Mutating a minibinder against a bacterial stress-induced morphogen

A tyrosine on a target helix, with a histidine and an arginine about one turn behind it, marked the site studied here. The target was a bacterial stress-induced morphogen, possibly a single domain of it, and the binder was a 94-residue minibinder. All structures and binding outcomes were computational predictions, and none was measured at the bench.

Target sequence: MELKTRKERLQTILEEKFKPDVLEVFDKTEEHYGHSAYIQGGETHFKVKIRSEAFRGKKTLEIHRAIYSILEEELKSGLHALEIDAGGI

Starting binder sequence: QSKFEKLKDKVIKAVKNGASLKDIIEILSKFAEEIGNPKLIKLAKELKKMYEKPGSKEEFATEIIKIALKHEDDDEADELLEVLLSVVLIMISQ

Folding the sequences together gives this model.
């Protein structure tokens, strides 16, 4: 059975759900060295840049809620911070 | 202009004048008290408790959304959280 990184899992999940025109997933964990949630090599802090028609006309909270809802297992298993730069096309 | 849009304008102005996240949460807490909405007062207390934990603004933004997932179908809570999230995202971009 093939093991995937959190970055790869986020890419797969977001691609399947939102079919984005733009998707960039950045592991920001090492940029948060010294913060309380920091774990070296832990894949704990991410930034996602995503553009999808699914987000057209939606408020910021609505978009973030939609993204977080499909990432619940990741958020329970070590995804401590998810920065989102999202919008429609 | 709605009371939440006026609140958003007030907190954005405060951020531009150097207000901290603690200052913003206090503004939201006073707003909740002035309205007298018990659900908003409880939410503001929860937000203050979250701020007292060490962490980055990105971690705080994540906790805001986790709260929003628990409180779906509460329009005034969503409005308050929308204001706070908007401000936190501005602070992250600075």
């Amino acid at each position: 059975m093939e093991l995937k990184t959190r970055k790869e899992r986020l890419q797969t999940i977001l691609e399947e759900k939102f079919k984005p025109d733009v998707l960039e997933v950045f592991d920001k964990t090492e940029e948060h060295y010294g913060h309380s949630a920091y774990i070296q090599g832990g894949e704990t802090h991410f930034k996602v840049k995503i553009r999808s028609e699914a987000f057209r006309g939606k408020k910021t909270l609505e978009i973030h809620r939609a993204i977080y809802s499909i990432l619940e297992e990741e958020l329970k298993s070590g995804l401590h911070a998810l920065e989102i730069d999202a919008g429609g096309i | 202009q709605s009371k939440f849009e006026k609140l958003k304008d007030k907190v954005i102005k405060a951020v531009k004048n150097g207000a901290s996240l603690k200052d913003i949460i206090e503004i939201l807490s006073k707003f909740a008290e002035e309205i007298g909405n018990p659900k908003l007062i409880k939410l503001a207390k929860e937000l203050k408790k979250m701020y007292e934990k060490p962490g980055s603004k990105e971690e705080f933004a994540t906790e805001i959304i986790k709260i929003a997932l628990k409180h779906e179908d509460d329009d005034e809570a969503d409005e308050l959280l929308e204001v706070l999230l908007s401000v936190v995202l501005i602070m992250i971009s600075q």

In the starting model, the binder's fourth helix ran across the target's helical residues Leu61, His64, Arg65 and Tyr68 and reached its strand residues His45 and Ala81 to Glu83. The binder's fifth helix met target Thr60, Leu61, His64 and Arg65. Each mutant was made from, and compared with, the best design so far, called the working design.

1. The L81I mutant was predicted to engage the target less strongly than the working design. Binder Leu81, in the fifth helix, had only grazed target Leu61, and isoleucine settled against it. Elsewhere, binder Glu58 and Glu59 shifted their contacts, and binder Thr62 lost its hydrogen bond to target Tyr68. A closer local fit may have cost more along the neighbouring helix than it gained.

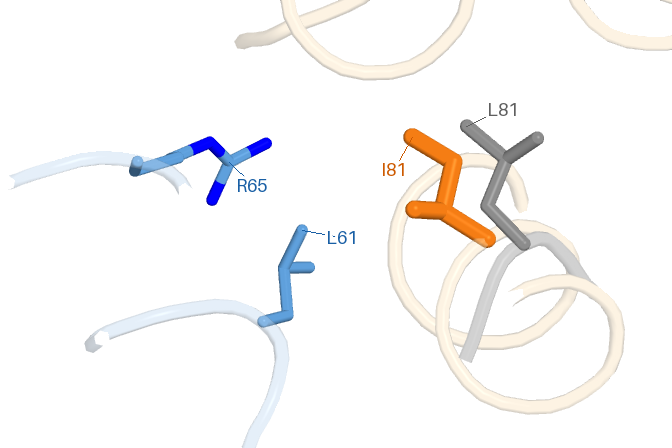
L81I beside target Leu61 and Arg65, with the old side chain in gray, the new one in orange and target residues in blue. In every panel, a dashed line is a polar contact in that particular model; the text follows the consensus of the predictions, so the two can differ.

2. As a variant of the working design, T62E was a weaker predicted binder. Binder Thr62, in the fourth helix, had rested against target Tyr68 and Ala81 and hydrogen-bonded to Tyr68 and the Leu82 backbone. Glutamate kept the Ala81 and Leu82 contacts but lost Tyr68, while binder Glu59 let go of target His45. The longer, charged side chain probably fitted poorly between the target's helix and strand.

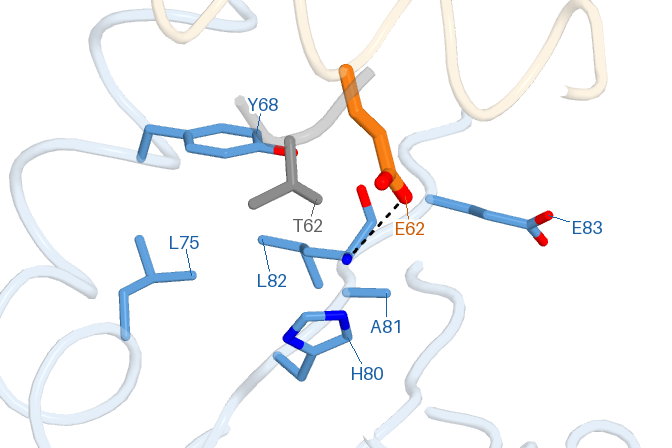
T62E with target Tyr68, His80, Ala81 and Leu82.

3. The D73E mutant was about equal to the working design in predicted binding. Binder Asp73, in a loop, had no steady target contact, whereas the longer glutamate reached target Arg65. Despite their opposite charges, no salt bridge appeared, and the mutation was not kept.

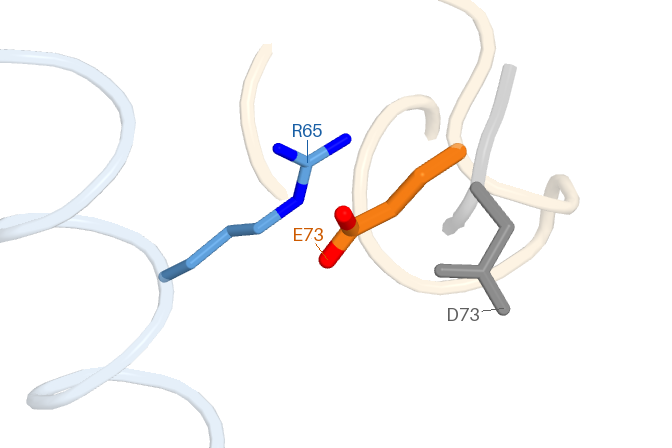
D73E near target Arg65.

4. The set G55Q/E59I/D78I underperformed the working design in the predictions. Isoleucine could reproduce neither the hydrogen bond from binder Glu59 to target His45 nor the salt bridge from binder Asp78 to target Arg65, and both replacements made only faint contact. In a binder loop, Gln55 found no steady partner where glycine had brushed target Ser36. The lost polar pairings were a plausible cause, though no single mutation could be blamed.

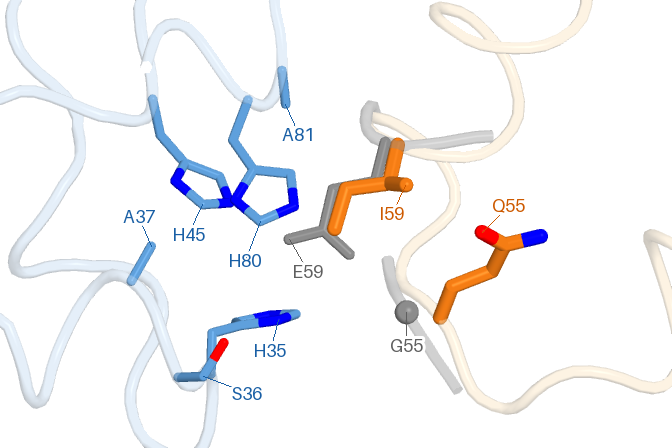
E59I and G55Q with target His35, Ser36, His45 and Ala81.

5. Predicted engagement of the target by the T62L mutant waned sharply. The complex could not be modelled with confidence, so its contacts were unknown. Leucine is bulkier than threonine and has no hydroxyl, which suggested that hydrophobicity was no substitute for a compact hydrogen-bonding group between target Tyr68 and Leu82.

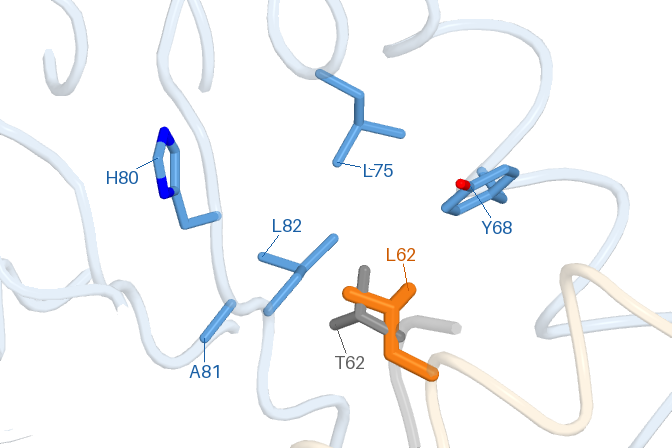
T62L with target Tyr68, Leu75, Ala81 and Leu82.

6. Predicted affinity for E59D/A61V/E72D declined from that of the working design. The shorter binder Asp59 hydrogen-bonded to target His35 in place of His45. Binder Val61 only skimmed target His64, Tyr68 and Leu82, and binder Asp72 stayed as marginal to target Arg65 as glutamate had been. The backbone of binder Pro54 also lost its hydrogen bond to target Ser36. These contacts did not single out a cause.

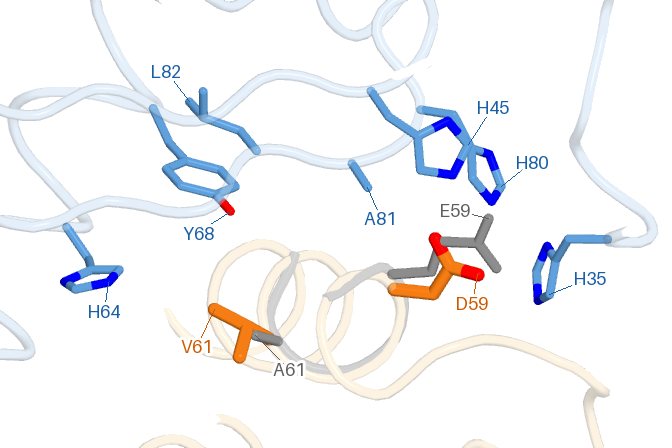
E59D and A61V with target His35, His45, His64 and Tyr68.

7. The G55I/L81T/L85H mutant was computed to engage the target less strongly than the working design. Binder Leu85, in the fifth helix, had covered target Thr60, Leu61 and His64. Histidine hydrogen-bonded to His64 but left the other two. Binder Thr81 met target Leu61, and binder Ile55 merely brushed target Ser36. Trading broad nonpolar coverage for a polar bond may have contributed.

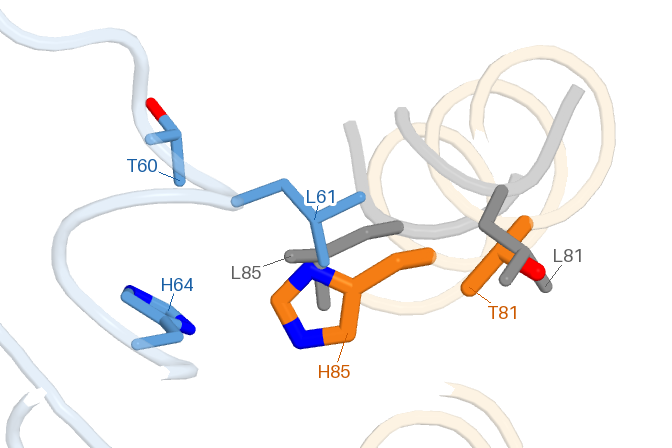
L85H and L81T with target Thr60, Leu61 and His64.

8. As a variant of the working design, A68D/L85N/L89Q was a far weaker predicted binder. No reliable placement on the target emerged. Binder Ala68 and Leu85 had both lain against target Leu61, and binder Leu89 had sat at the edge of target Thr60 and His64. Making all three polar probably removed too much of the nonpolar surface facing that helix.

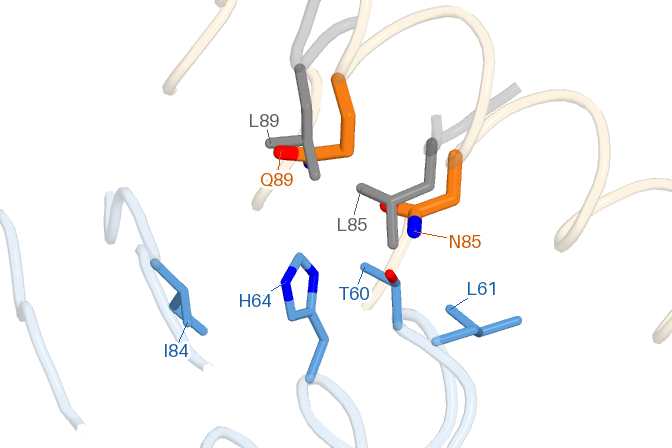
L85N and L89Q with target Thr60, Leu61, His64 and Ile84.

9. The L85Y mutant was a weaker binder than the working design in the model. Tyrosine kept leucine's contacts with target Thr60, Leu61 and His64 and added a hydrogen bond to His64. However, binder Asp78 parted from target Leu61, and binder Glu82 lost its bond to the target Thr60 backbone. The large ring may have disturbed the seating of the fifth helix.

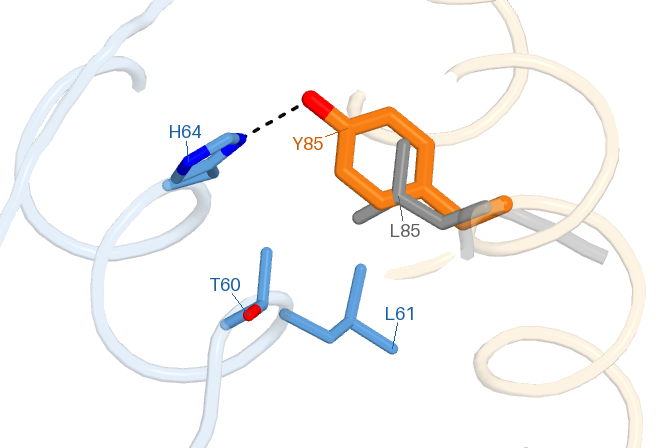
L85Y with target Thr60, Leu61 and His64.

10. The set A68E/L69N/E72F fell far short of the working design in predicted binding. Its binding mode was too uncertain to interpret. Binder Ala68 and Leu69 had supplied nonpolar surface to target Leu61, Arg65 and Tyr68, while binder Glu72 had been peripheral. Polar replacements at the first two positions were a likely liability, but the phenylalanine's effect could not be separated from theirs.

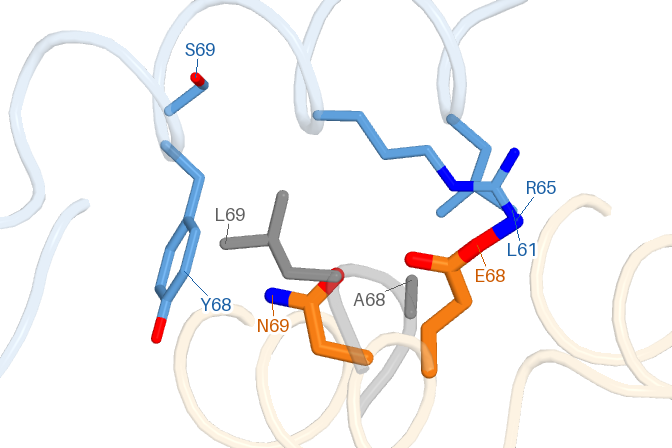
A68E and L69N with target Leu61, Arg65, Tyr68 and Ser69.

11. Modelled engagement of the target by the T62W mutant fell steeply. Tryptophan spread over target Tyr68, Leu75, His80 and Ala81 and hydrogen-bonded to the His80 backbone, but threonine's bonds to target Tyr68 and Leu82 were gone. Together with the glutamate and leucine mutants, this suggested that the spot suited a small hydroxyl-bearing side chain better than a broader one.

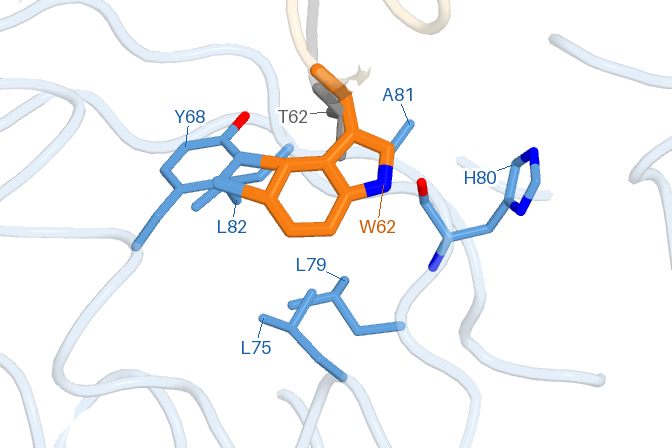
T62W with target Tyr68, Leu75, His80, Ala81 and Leu82.

12. Predicted affinity for E58L/I65L/E72D dropped far below that of the working design. Binder Leu58 removed a like-charge approach to target Glu83 and lay along target Ala81 to Glu83. Binder Leu65 kept isoleucine's contacts with target His64 and Tyr68, and binder Asp72 came against target Arg65. These changes looked harmless or helpful and did not explain the loss.

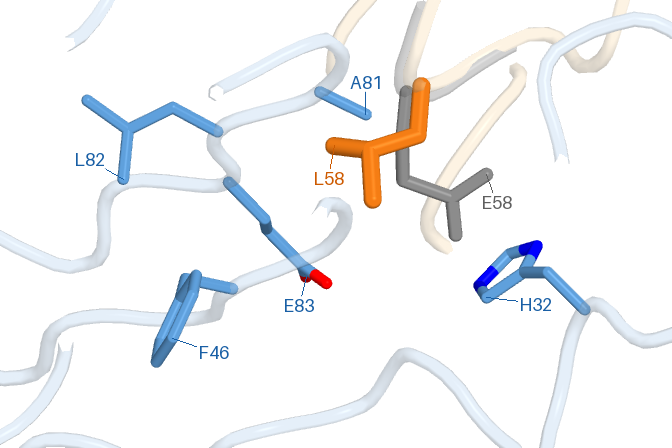
E58L with target His32, Ala81, Leu82 and Glu83.

13. The E59D mutant was expected to engage the target about as strongly as the working design. Binder Asp59 gave up the hydrogen bond to target His45 and made only light contact nearby, and the bond from binder Pro54 to target Ser36 disappeared. Neither bond therefore seemed essential, and E59D alone did not account for the decline of mutant 6. Glutamate was retained.

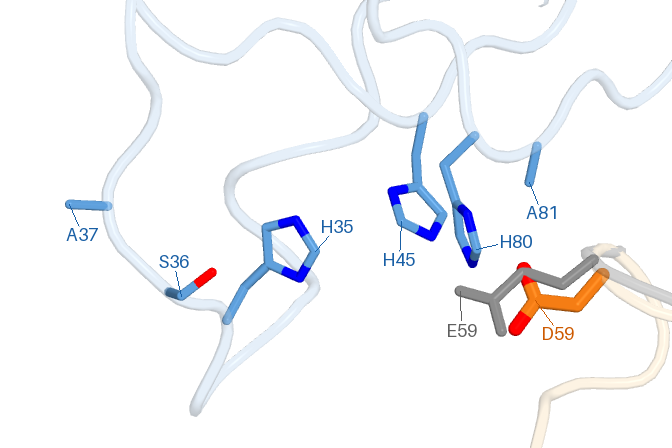
E59D with target His35, His45, His80 and Ala81.

14. As a variant of the working design, E59T/K66W/A68D was computed to be a weaker binder. Binder Asp68 formed a salt bridge with target Arg65, and binder Trp66 touched target Leu75 as lysine had. Binder Thr59, however, hardly reached target His45 or Ala81, and binder Glu58 left target Glu83. Loosening at that end of the fourth helix may have outweighed the new charge pair.

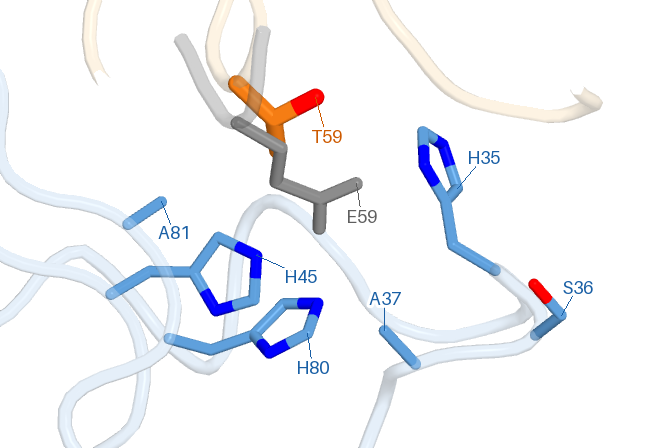
E59T with target His35, His45, His80 and Ala81.

15. The I65F mutant was a weaker predicted binder than the working design. Binder Ile65, in the fourth helix, had leaned on target His64 and Tyr68, and phenylalanine extended to target Leu61 as well. Binder Glu82 meanwhile lost its bond to the target Thr60 backbone. The rigid ring may have been awkward to accommodate, although the contacts gave no clear explanation.

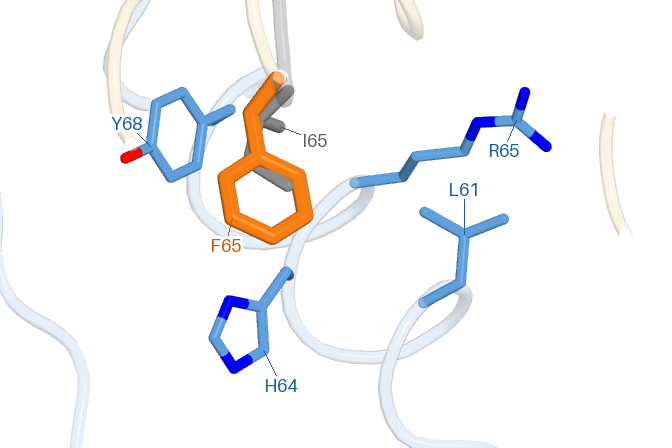
I65F with target Leu61, His64, Arg65 and Tyr68.

16. The mutation E82S roughly matched the working design in predicted binding. Binder Glu82, in the fifth helix, had hydrogen-bonded to the backbone of target Thr60 and Leu61, whereas serine only grazed Leu61. Those bonds thus appeared dispensable, making the loss of the Thr60 bond an unlikely sole explanation for mutants 7, 9 and 15. Serine was not adopted.

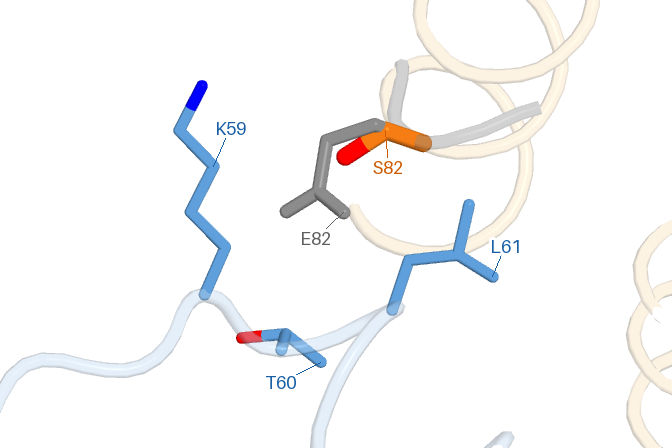
E82S with target Lys59, Thr60 and Leu61.

17. Predicted engagement of the target by the I65M mutant intensified greatly. Methionine kept the contacts with target His64 and Tyr68 and added Leu61 and Arg65. Binder Leu69 moved from target Arg65 to Ser69, and binder Leu81 closed on target Leu61. Unbranched and flexible, methionine probably followed this surface better than branched isoleucine or rigid phenylalanine. I65M became the working design.

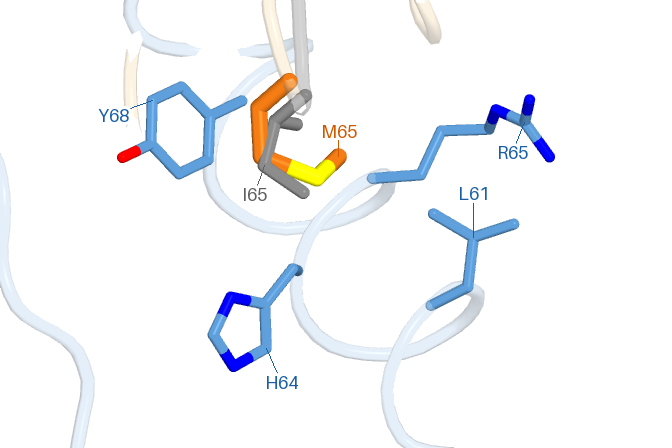
I65M with target Leu61, His64, Arg65 and Tyr68.

18. Predicted affinity for G55E/H71V/S86V improved on that of the working design. Binder Glu55, where glycine had no steady contact, lay against target His35 and Ser36 and hydrogen-bonded to both the side chain and backbone of Ser36. Binder Val86 newly met target Thr60, while Val71, like the histidine before it, stayed marginal to target Arg65. Binder Glu59 also gained a bond to target His35. Added contact at both ends of the site plausibly helped, but no mutation was tested alone. All three were carried forward.

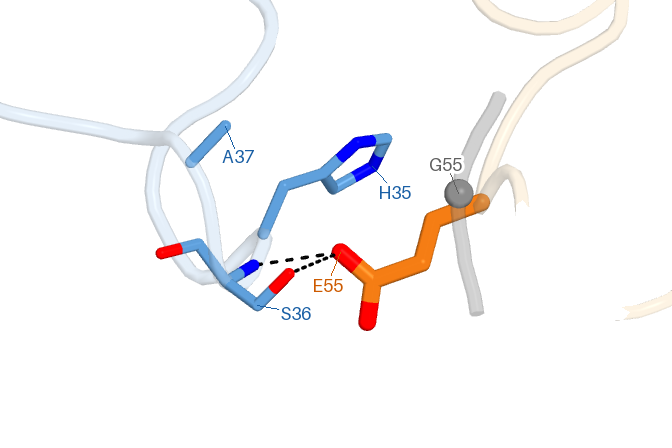
G55E with target His35, Ser36 and Ala37.

19. The E76P mutant was predicted to engage the target about as strongly as the working design. Neither glutamate nor proline at this position near the start of the binder's fifth helix made steady contact with the target. Proline is often tolerated in a helix's first turn, but it offered no evident gain and was not kept.

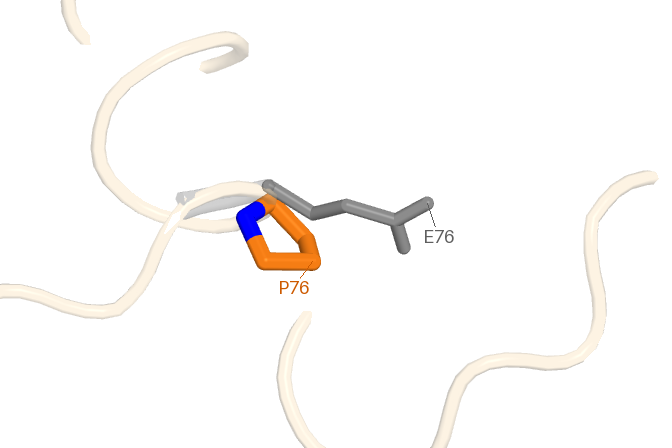
E76P, with no target residue close enough to be drawn.

The best design overall was mutant 18, carrying G55E/I65M/H71V/S86V. It was predicted to bind far better than the starting design, with a confidently modelled interface.

Final binder sequence: QSKFEKLKDKVIKAVKNGASLKDIIEILSKFAEEIGNPKLIKLAKELKKMYEKPESKEEFATEIMKIALKVEDDDEADELLEVLLVVVLIMISQ

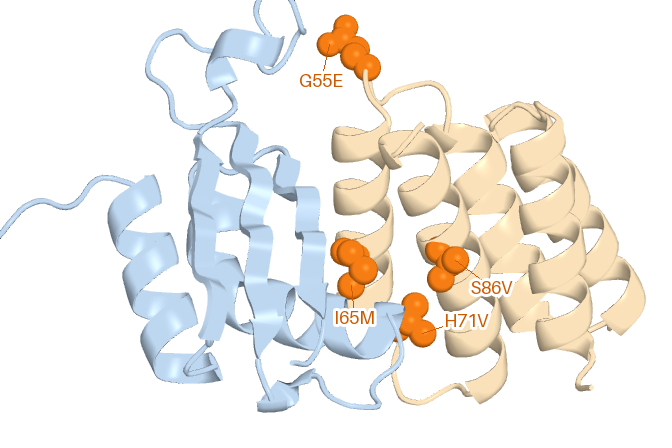
The final complex, with the target in pale blue, the binder in pale orange and side chains that differ from the start as orange spheres.

The predictions favored a binder that covered the target's helical face from Thr60 to Tyr68 with well-fitted nonpolar side chains. The clearest gain came from flexible methionine at binder position 65, spanning target Leu61, His64, Arg65 and Tyr68. Leucine was preferred to tyrosine at binder position 85 and to isoleucine at 81. Binder position 62 called for small, polar threonine, bridging target Tyr68 and the Leu82 backbone.

Around this core, the favored design placed binder Glu55 at the target's His35 and Ser36 loop, Asp78 against target Arg65, and Val86 on target Thr60, although their individual contributions remained unresolved. Binder position 59 accepted either acidic residue, and position 82 tolerated serine.

The predictions argued against larger side chains at binder position 62, aromatic rings at 65 or 85, and combinations that made the nonpolar positions 68, 69, 85 and 89 polar. An extra hydrogen bond or salt bridge did not by itself bring better predicted binding, and it appeared to matter more that the central side chains fitted the target's surface.